# Changing a minibinder against HypA

The target is hydrogenase maturation factor HypA from Eggerthellaceae.

Target sequence: MHELGIMTGVVESVGAAARNAGADKVLKVSLSVGVMTEAIEDALQFAFEALCEQDPLFEGAQLDITMVHPKSRCTECGLVFNHDRYHVVCPECGGFAELLEGKELRIDSIEVDIPDDEEETERKSS

Starting binder: RKRKIIHPNDRIVFIYERDDDGDPFVIIAMIDEDGEIVFAFMIRYNDDDEFEFVSDFSEEEIEFIKELVEENQ

Backbone model:
């Protein structure tokens, strides 16, 4: 459910960008998702597949997901450290930290096909 | 046919927030070179893990979205 809503937004955004570029087919979507969003990669893939079945623009489209793991900076001593989503405590001084990475939700790239009149004519001729 | 790769990273912005009731929402917006919104969507979730997709915004809501996008750059 959470992932389906996210992917609805992604598919709509990719579709709008693709149509704005004059494309009639989306080939690949590359997405970065932070672990702190709590979205699960496999659920995002499943939601994408389900949404693509409903839209010819996305027929056969591939989704590449990069999960971004949490990284923070201690507000007391300035240490930058990686952590899991449950333990945001500076390993040097035990102080509080600010999140630098791990909440991303970003479309990194969209690969599309754009038809033109010469390609359409060649297809009909063959 | 031409293959083209669109790199929307600086132009399509996702903003994850929570409303006053603690329910998450996502704003997705595409901004052009002049800072104008090409499109904008909102995903809102309710208590039953159902969501609402919103694509029509008032002029006041558009200004709010522009402010959020600027704060997240």
């Amino acid at each position: 459910m959470h992932e389906l809503g996210i992917m609805t937004g992604v598919v709509e955004s990719v579709g709008a960008a693709a149509r704005n570029a004059g494309a009639d087919k989306v080939l690949k979507v590359s997405l970065s998702v932070g672990v702190m969003t709590e979205a699960i990669e496999d659920a995002l893939q499943f939601a994408f597949e389900a949404l693509c079945e409903q839209d010819p623009l996305f027929e056969g489209a591939q989704l590449d997901i990069t999960m971004v793991h949490p990284k923070s900076r201690c507000t007391e001593c300035g240490l930058v450290f990686n952590h899991d989503r449950y333990h945001v405590v500076c390993p040097e001084c035990g102080g509080f930290a600010e999140l630098l990475e791990g909440k991303e939700l970003r479309i990194d790239s969209i690969e599309v096909d754009i038809p033109d009149d010469e390609e359409e004519t060649e297809r009909k001729s063959s | 046919r031409k293959r083209k790769i669109i790199h929307p990273n600086d132009r399509i912005v996702f903003i994850y927030e929570r409303d006053d009731d603690g329910d998450p929402f996502v704003i997705i917006a595409m901004i052009d070179e002049d800072g104008e919104i090409v499109f904008a969507f909102m995903i809102r979730y309710n208590d039953d893990d159902e969501f609402e997709f919103v694509s029509d915004f008032s002029e006041e809501e558009i200004e709010f979205i522009k402010e959020l996008v600027e704060e997240n750059q």

All structures and outcomes described here are computed predictions, and none is measured.

## Round 1: I6K/E50R

What follows when binder strands 1 and 5 each receive a positive side chain?

Result: The variant ranks lower than the starting design, which remains the incumbent. Binder I6 pairs its backbone with target I110 and rests against target V112, while binder E50 has no stable contact. The variant cannot be placed reliably. A charge beside nonpolar V112 may be costly, but the two changes are not separated.

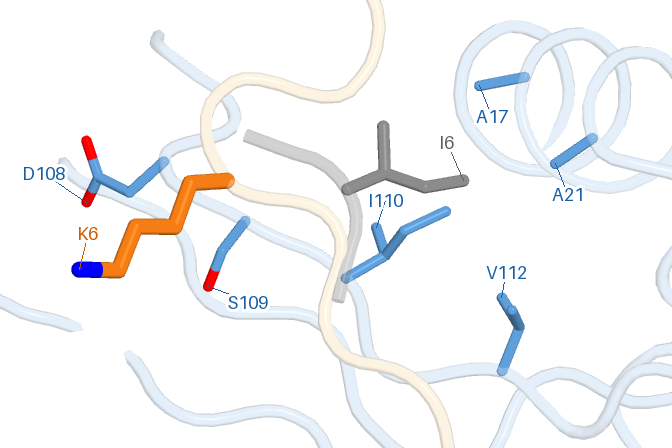
I6K near target I110 and V112, with the old side chain gray, the new one orange and target residues blue. Dashes in these pictures mark polar contacts in a single prediction; the text counts only contacts that most of the models share.

## Round 2: E50D

Does shortening the binder's acidic side chain at position 50 matter?

Result: The predicted effect is neutral, and E50 stays. Neither residue holds a contact with the target, and both carry the same charge. Binder Y45 loses its packing against target G5 at no evident cost.

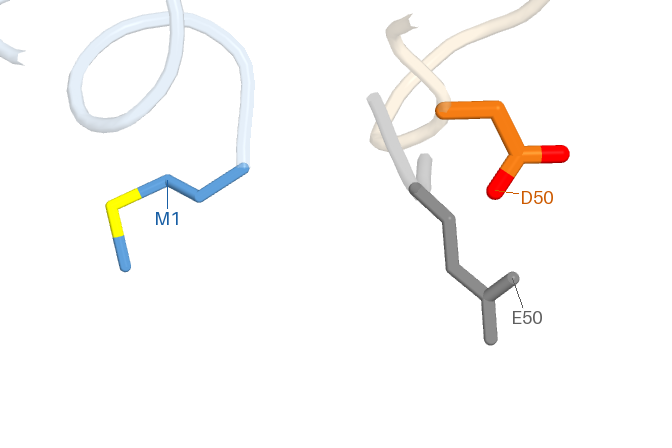
E50D with target M1.

## Round 3: K4N/F14Y

How does the binder fare with an amide in strand 1 and a ring hydroxyl in strand 2?

Result: It is a poorer predicted binder, so both changes are dropped. In the incumbent, K4 pairs with the backbone of target V112 and lies against I114, while F14 meets target V10, L105 and I107. The variant's position is uncertain. A hydroxyl may suit that nonpolar patch badly, though either change could be responsible.

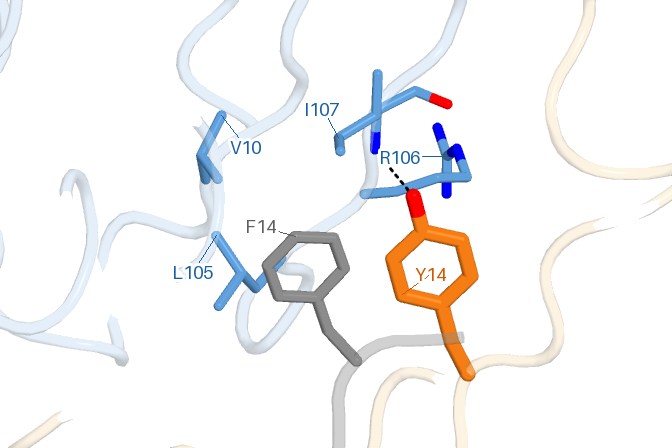
F14Y beside target V10, L105 and I107.

## Round 4: F41I

Can a branched aliphatic side chain replace this ring in binder strand 4?

Result: The variant is less likely to bind, by the model, and F41 is retained. The ring lies against E12 on the target helix. With isoleucine, no dependable arrangement emerges, perhaps because the smaller side chain covers less of that surface.

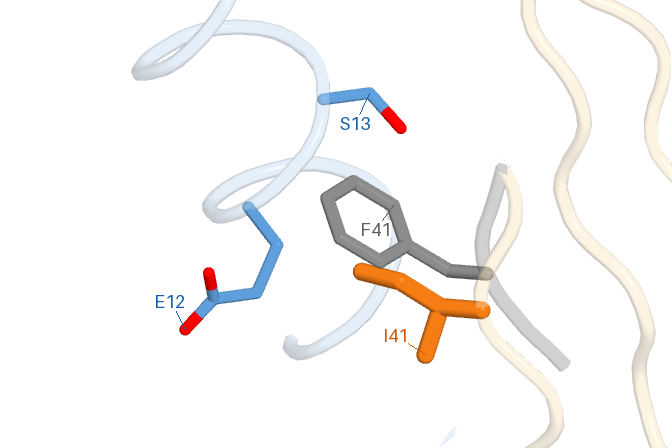
F41I beside target E12 and S13.

## Round 5: F51N

What happens when a ring in binder strand 5 becomes a small amide?

Result: The design is inferior by the score and is set aside. Binder F51 covers target L4, G5 and T8, whereas the N51 complex is too uncertain to interpret. Loss of nonpolar surface against the helix is a plausible cause.

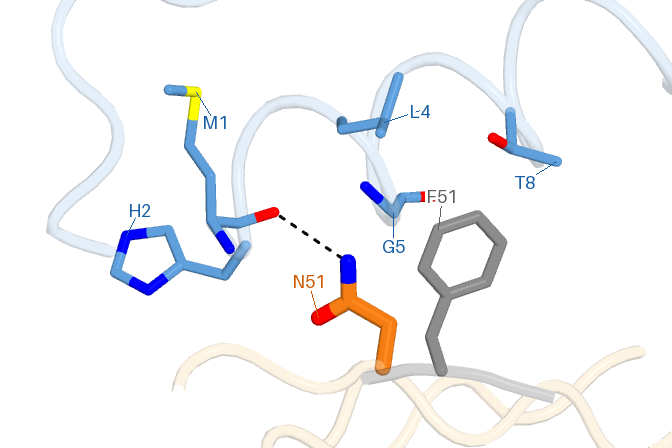
F51N near target L4, G5 and T8.

## Round 6: I6M

How does a flexible, still nonpolar side chain do at binder position 6?

Result: The predicted effect is negative, so I6 stays. Its backbone bond to target I110 and contact with target V112 give way to an unreliable placement. Both methionine and the earlier lysine lack isoleucine's beta branching, which may help hold the strand in shape.

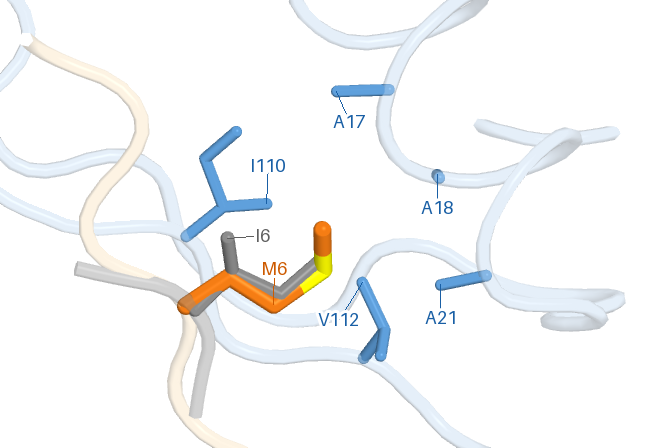
I6M near target A17, I110 and V112.

## Round 7: P8L/D10L

What do two leucines do where a binder loop enters strand 2?

Result: The design ranks far higher and becomes the incumbent. Binder P8 touches target I107 and I110, and binder D10 has no lasting partner. After the change, the binder shifts: L8 sits against target A17 and I110 and forms a backbone hydrogen bond with D108, while L10 touches target I107 and bonds to its backbone.

Binder N9 also gains backbone bonds to target I107 and D108. Binder I6 moves its side-chain contact from target V112 to I110, and binder F14 leaves target V10 and I107. Proline has no backbone NH to donate, so replacing it plausibly extends the strand pairing, while leucine suits the nonpolar neighbors. Neither change can be credited alone.

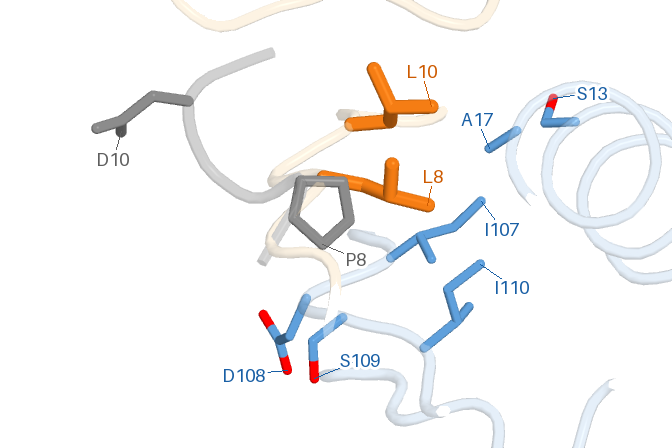
P8L/D10L with target A17, I107, D108 and I110.

## Round 8: R3D/F39G

What comes of reversing a charge in binder strand 1 and removing a ring from strand 4?

Result: Binding is less likely, by the model, and the incumbent stands. Binder R3 touches target L27 and forms a salt bridge with E111; D3 instead puts a negative charge near that glutamate. Binder G39 loses the contact F39 makes with target E12. Repulsion, lost packing or both could contribute.

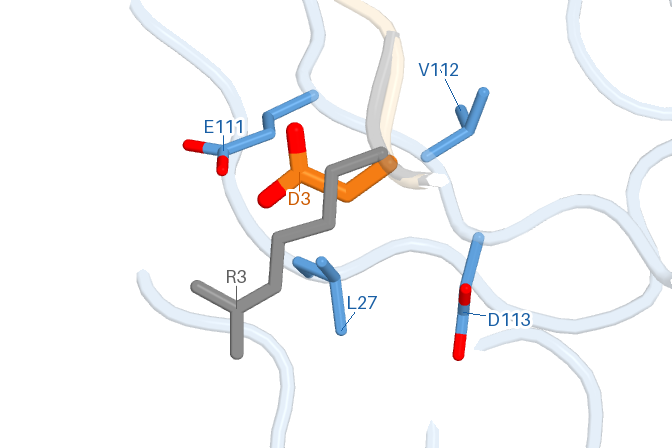
R3D near target L27 and E111.

## Round 9: K4R

Does it matter which basic residue occupies binder position 4?

Result: The two designs rank about level, and K4 stays. Both residues pair with the backbone of target V112 and lean on I114, so arginine appears to add nothing.

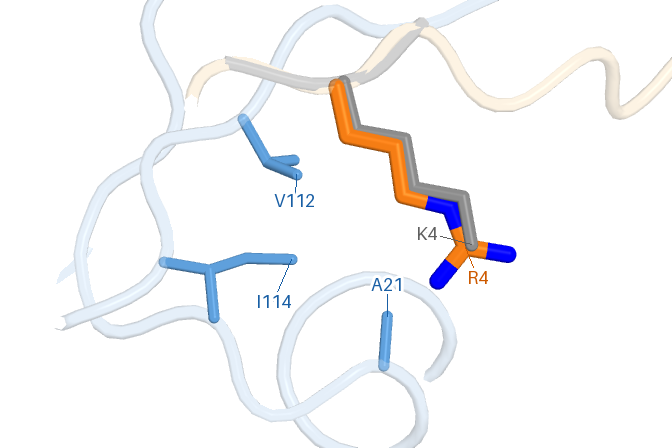
K4R with target A21, V112 and I114.

## Round 10: F51W

How does a larger ring fare at binder position 51?

Result: It is about equal by the score and is not adopted. In the shifted arrangement, either ring only grazes target M1. The position now seems peripheral, unlike in round 5, which may explain the tolerance.

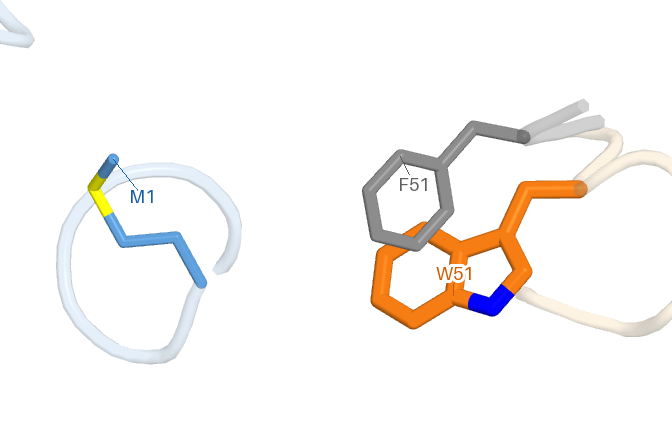
F51W beside target M1.

## Round 11: L8W

What does tryptophan do in the binder's loop at position 8?

Result: The variant is a far poorer predicted binder, and L8 is kept. W8 preserves the backbone bond to target D108 and the contact with A17, but trades target I110 for S13, V14 and I107. Binder I12 meanwhile loses its contact with target I107. The bulky ring may disturb the fit between the target's helix and strand, even as it reaches new residues.

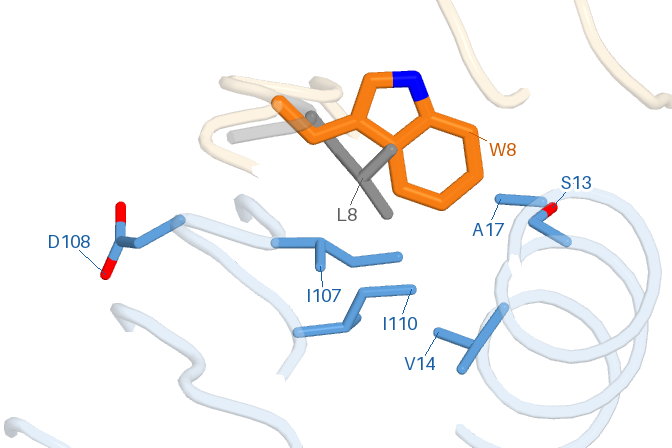
L8W among target S13, V14, A17, I107 and I110.

## Round 12: R1N

What if the binder begins with a short, neutral amide?

Result: The predicted effect is positive, and N1 joins the incumbent. Binder R1 forms salt bridges with target D24 and D113. N1 gives these up, hydrogen bonds to D113 and adds contact with target I114, while still touching D113 and P115 and keeping a backbone hydrogen bond to D116. A compact polar group may fit here better than a long, flexible charged one.

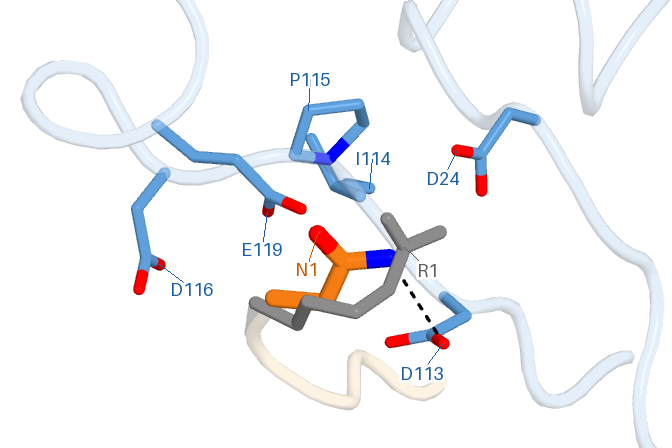
R1N near target D24, D113, I114 and P115.

## Round 13: F39M

Can methionine stand in for the ring at binder position 39?

Result: This design is superior by the score and is carried forward. F39 touches target E12, whereas M39 lies against target S13 and A16. Binder F41 moves from target T8 to E12, and binder L10 loses its packing against target I107. A flexible nonpolar chain may follow the helix surface more closely than a rigid ring.

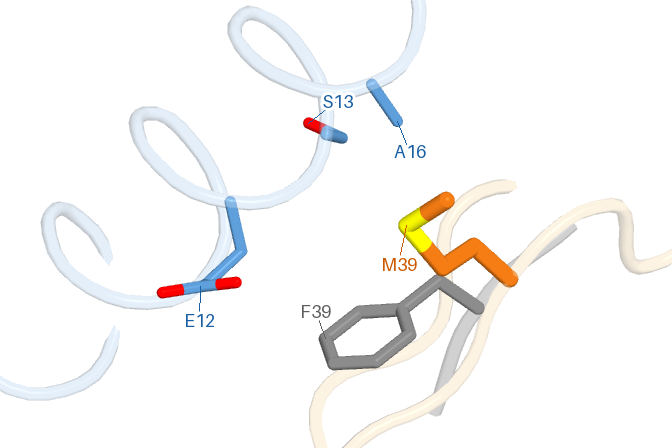
F39M beside target E12, S13 and A16.

## Round 14: E50S

What is the effect of a small, uncharged residue at binder position 50?

Result: The variant ranks lower, so E50 remains. Neither residue engages the target consistently. Elsewhere, binder H7 gains contact with target S109 and binder F14 loses target H2. These contacts offer no clear explanation, though the tolerance of aspartate in round 2 suggests that negative charge may matter.

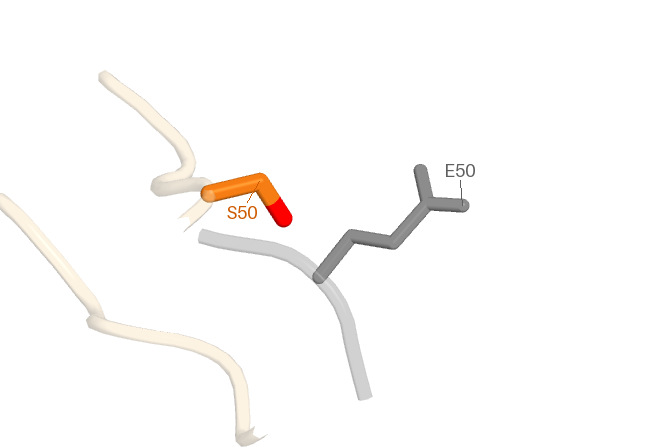
E50S, with the old binder laid onto the new pose and no target residue close enough to draw.

## Round 15: K4R

How does arginine at binder position 4 do alongside N1 and M39?

Result: Here the predicted effect is negative, and lysine is retained. Contacts with target V112 and I114 are unchanged. Further away, binder F14 trades target H2 for L105, binder L10 regains target I107, and binder M39 adds target E12. Nothing local explains the difference from round 9, so the effect may depend on the surrounding design.

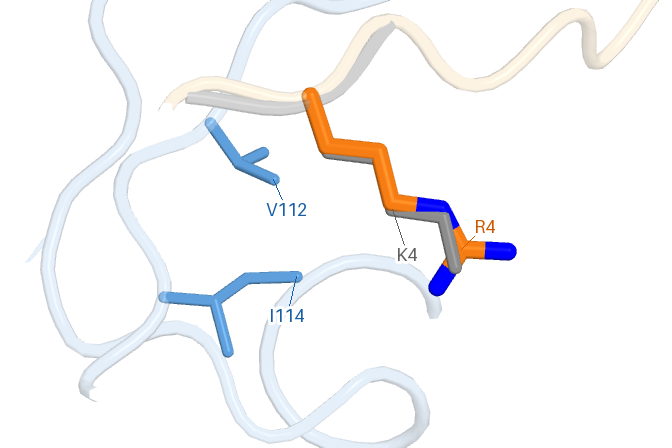
K4R beside target V112 and I114.

## Round 16: R3E

What does a charge reversal at binder position 3 do by itself?

Result: The variant is about as likely to bind, by the model, and R3 stays. Both side chains touch target L27, although E3 brings a like charge near target E111. In this incumbent, R3 already lacks its earlier salt bridge, so the L27 contact may count for more than charge. The shorter aspartate in round 8 loses that contact, but it comes together with F39G.

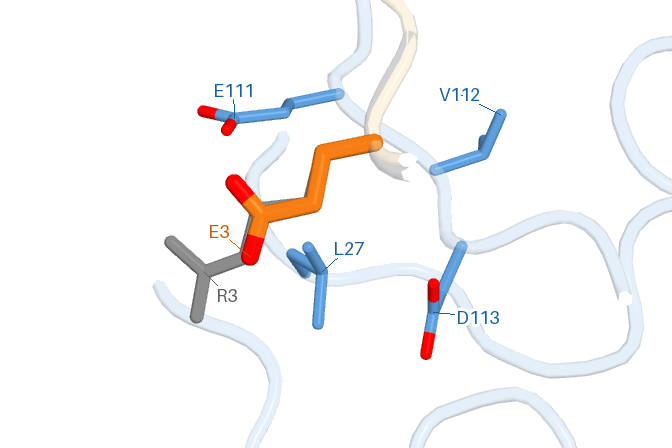
R3E near target L27 and E111.

## Round 17: K4R/I43V

What happens when arginine at binder position 4 accompanies a smaller side chain in strand 4?

Result: The pair gives a poorer predicted binder, and neither change is kept. R4 preserves the contacts with target V112 and I114, while V43 loses the faint touch of I43 on target G5. Binder F14, M39 and F51 gain contacts with target L105, E12 and M1, respectively. Since K4R alone also ranks lower, the role of I43V is unclear.

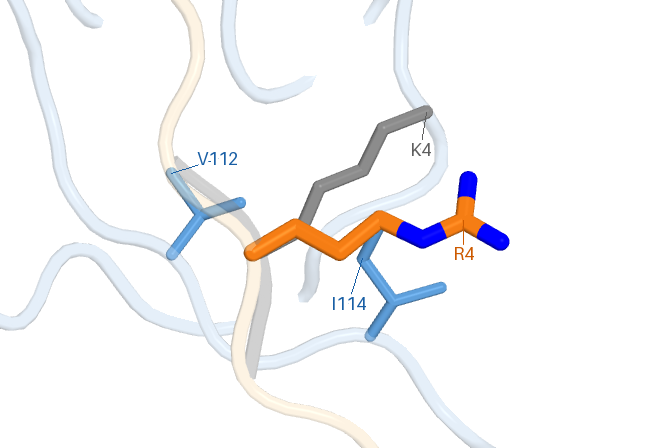
K4R with target V112 and I114.

## The final design: R1N/P8L/D10L/F39M

Best design overall: NKRKIIHLNLRIVFIYERDDDGDPFVIIAMIDEDGEIVMAFMIRYNDDDEFEFVSDFSEEEIEFIKELVEENQ

It ranks far higher than the start, and its interface is predicted with confidence.

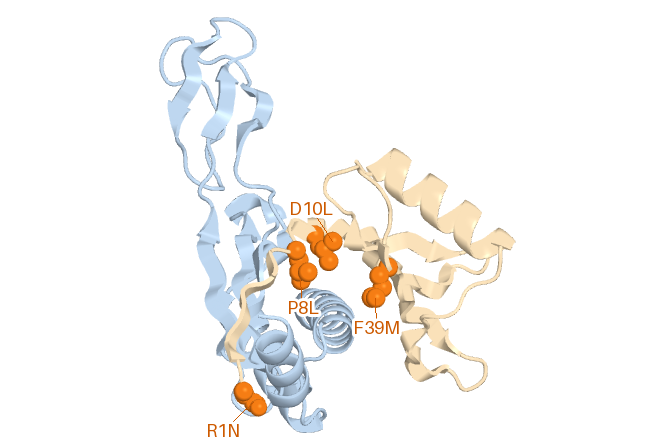
The whole final complex, with the target pale blue, the binder pale orange and the side chains of R1N/P8L/D10L/F39M as orange spheres.

## What this target wants from a binder

The predictions favor extended backbone pairing along the target strand from L105 to I114, supplied by binder K2, K4, I6, L8, N9, L10 and I12. Along this edge, they favor a compact hydrogen-bonding asparagine at position 1, lysine at 4, branched isoleucine at 6, and leucines together at 8 and 10. Position 3 accepts either charge in a side chain that reaches target L27.

Against the target helix, the predictions favor a nonpolar face, formed by binder F14, I28, M30, M39, F41 and F53. Flexible methionine is preferred at 39 and an aromatic ring at 41. Outside the direct contacts, an acidic residue is favored at 50.

Above all, the predictions argue against bulky tryptophan at binder position 8. They also disfavor arginine at 4 and serine at 50 in the final design, and methionine at 6, isoleucine at 41 and asparagine at 51 in the starting one.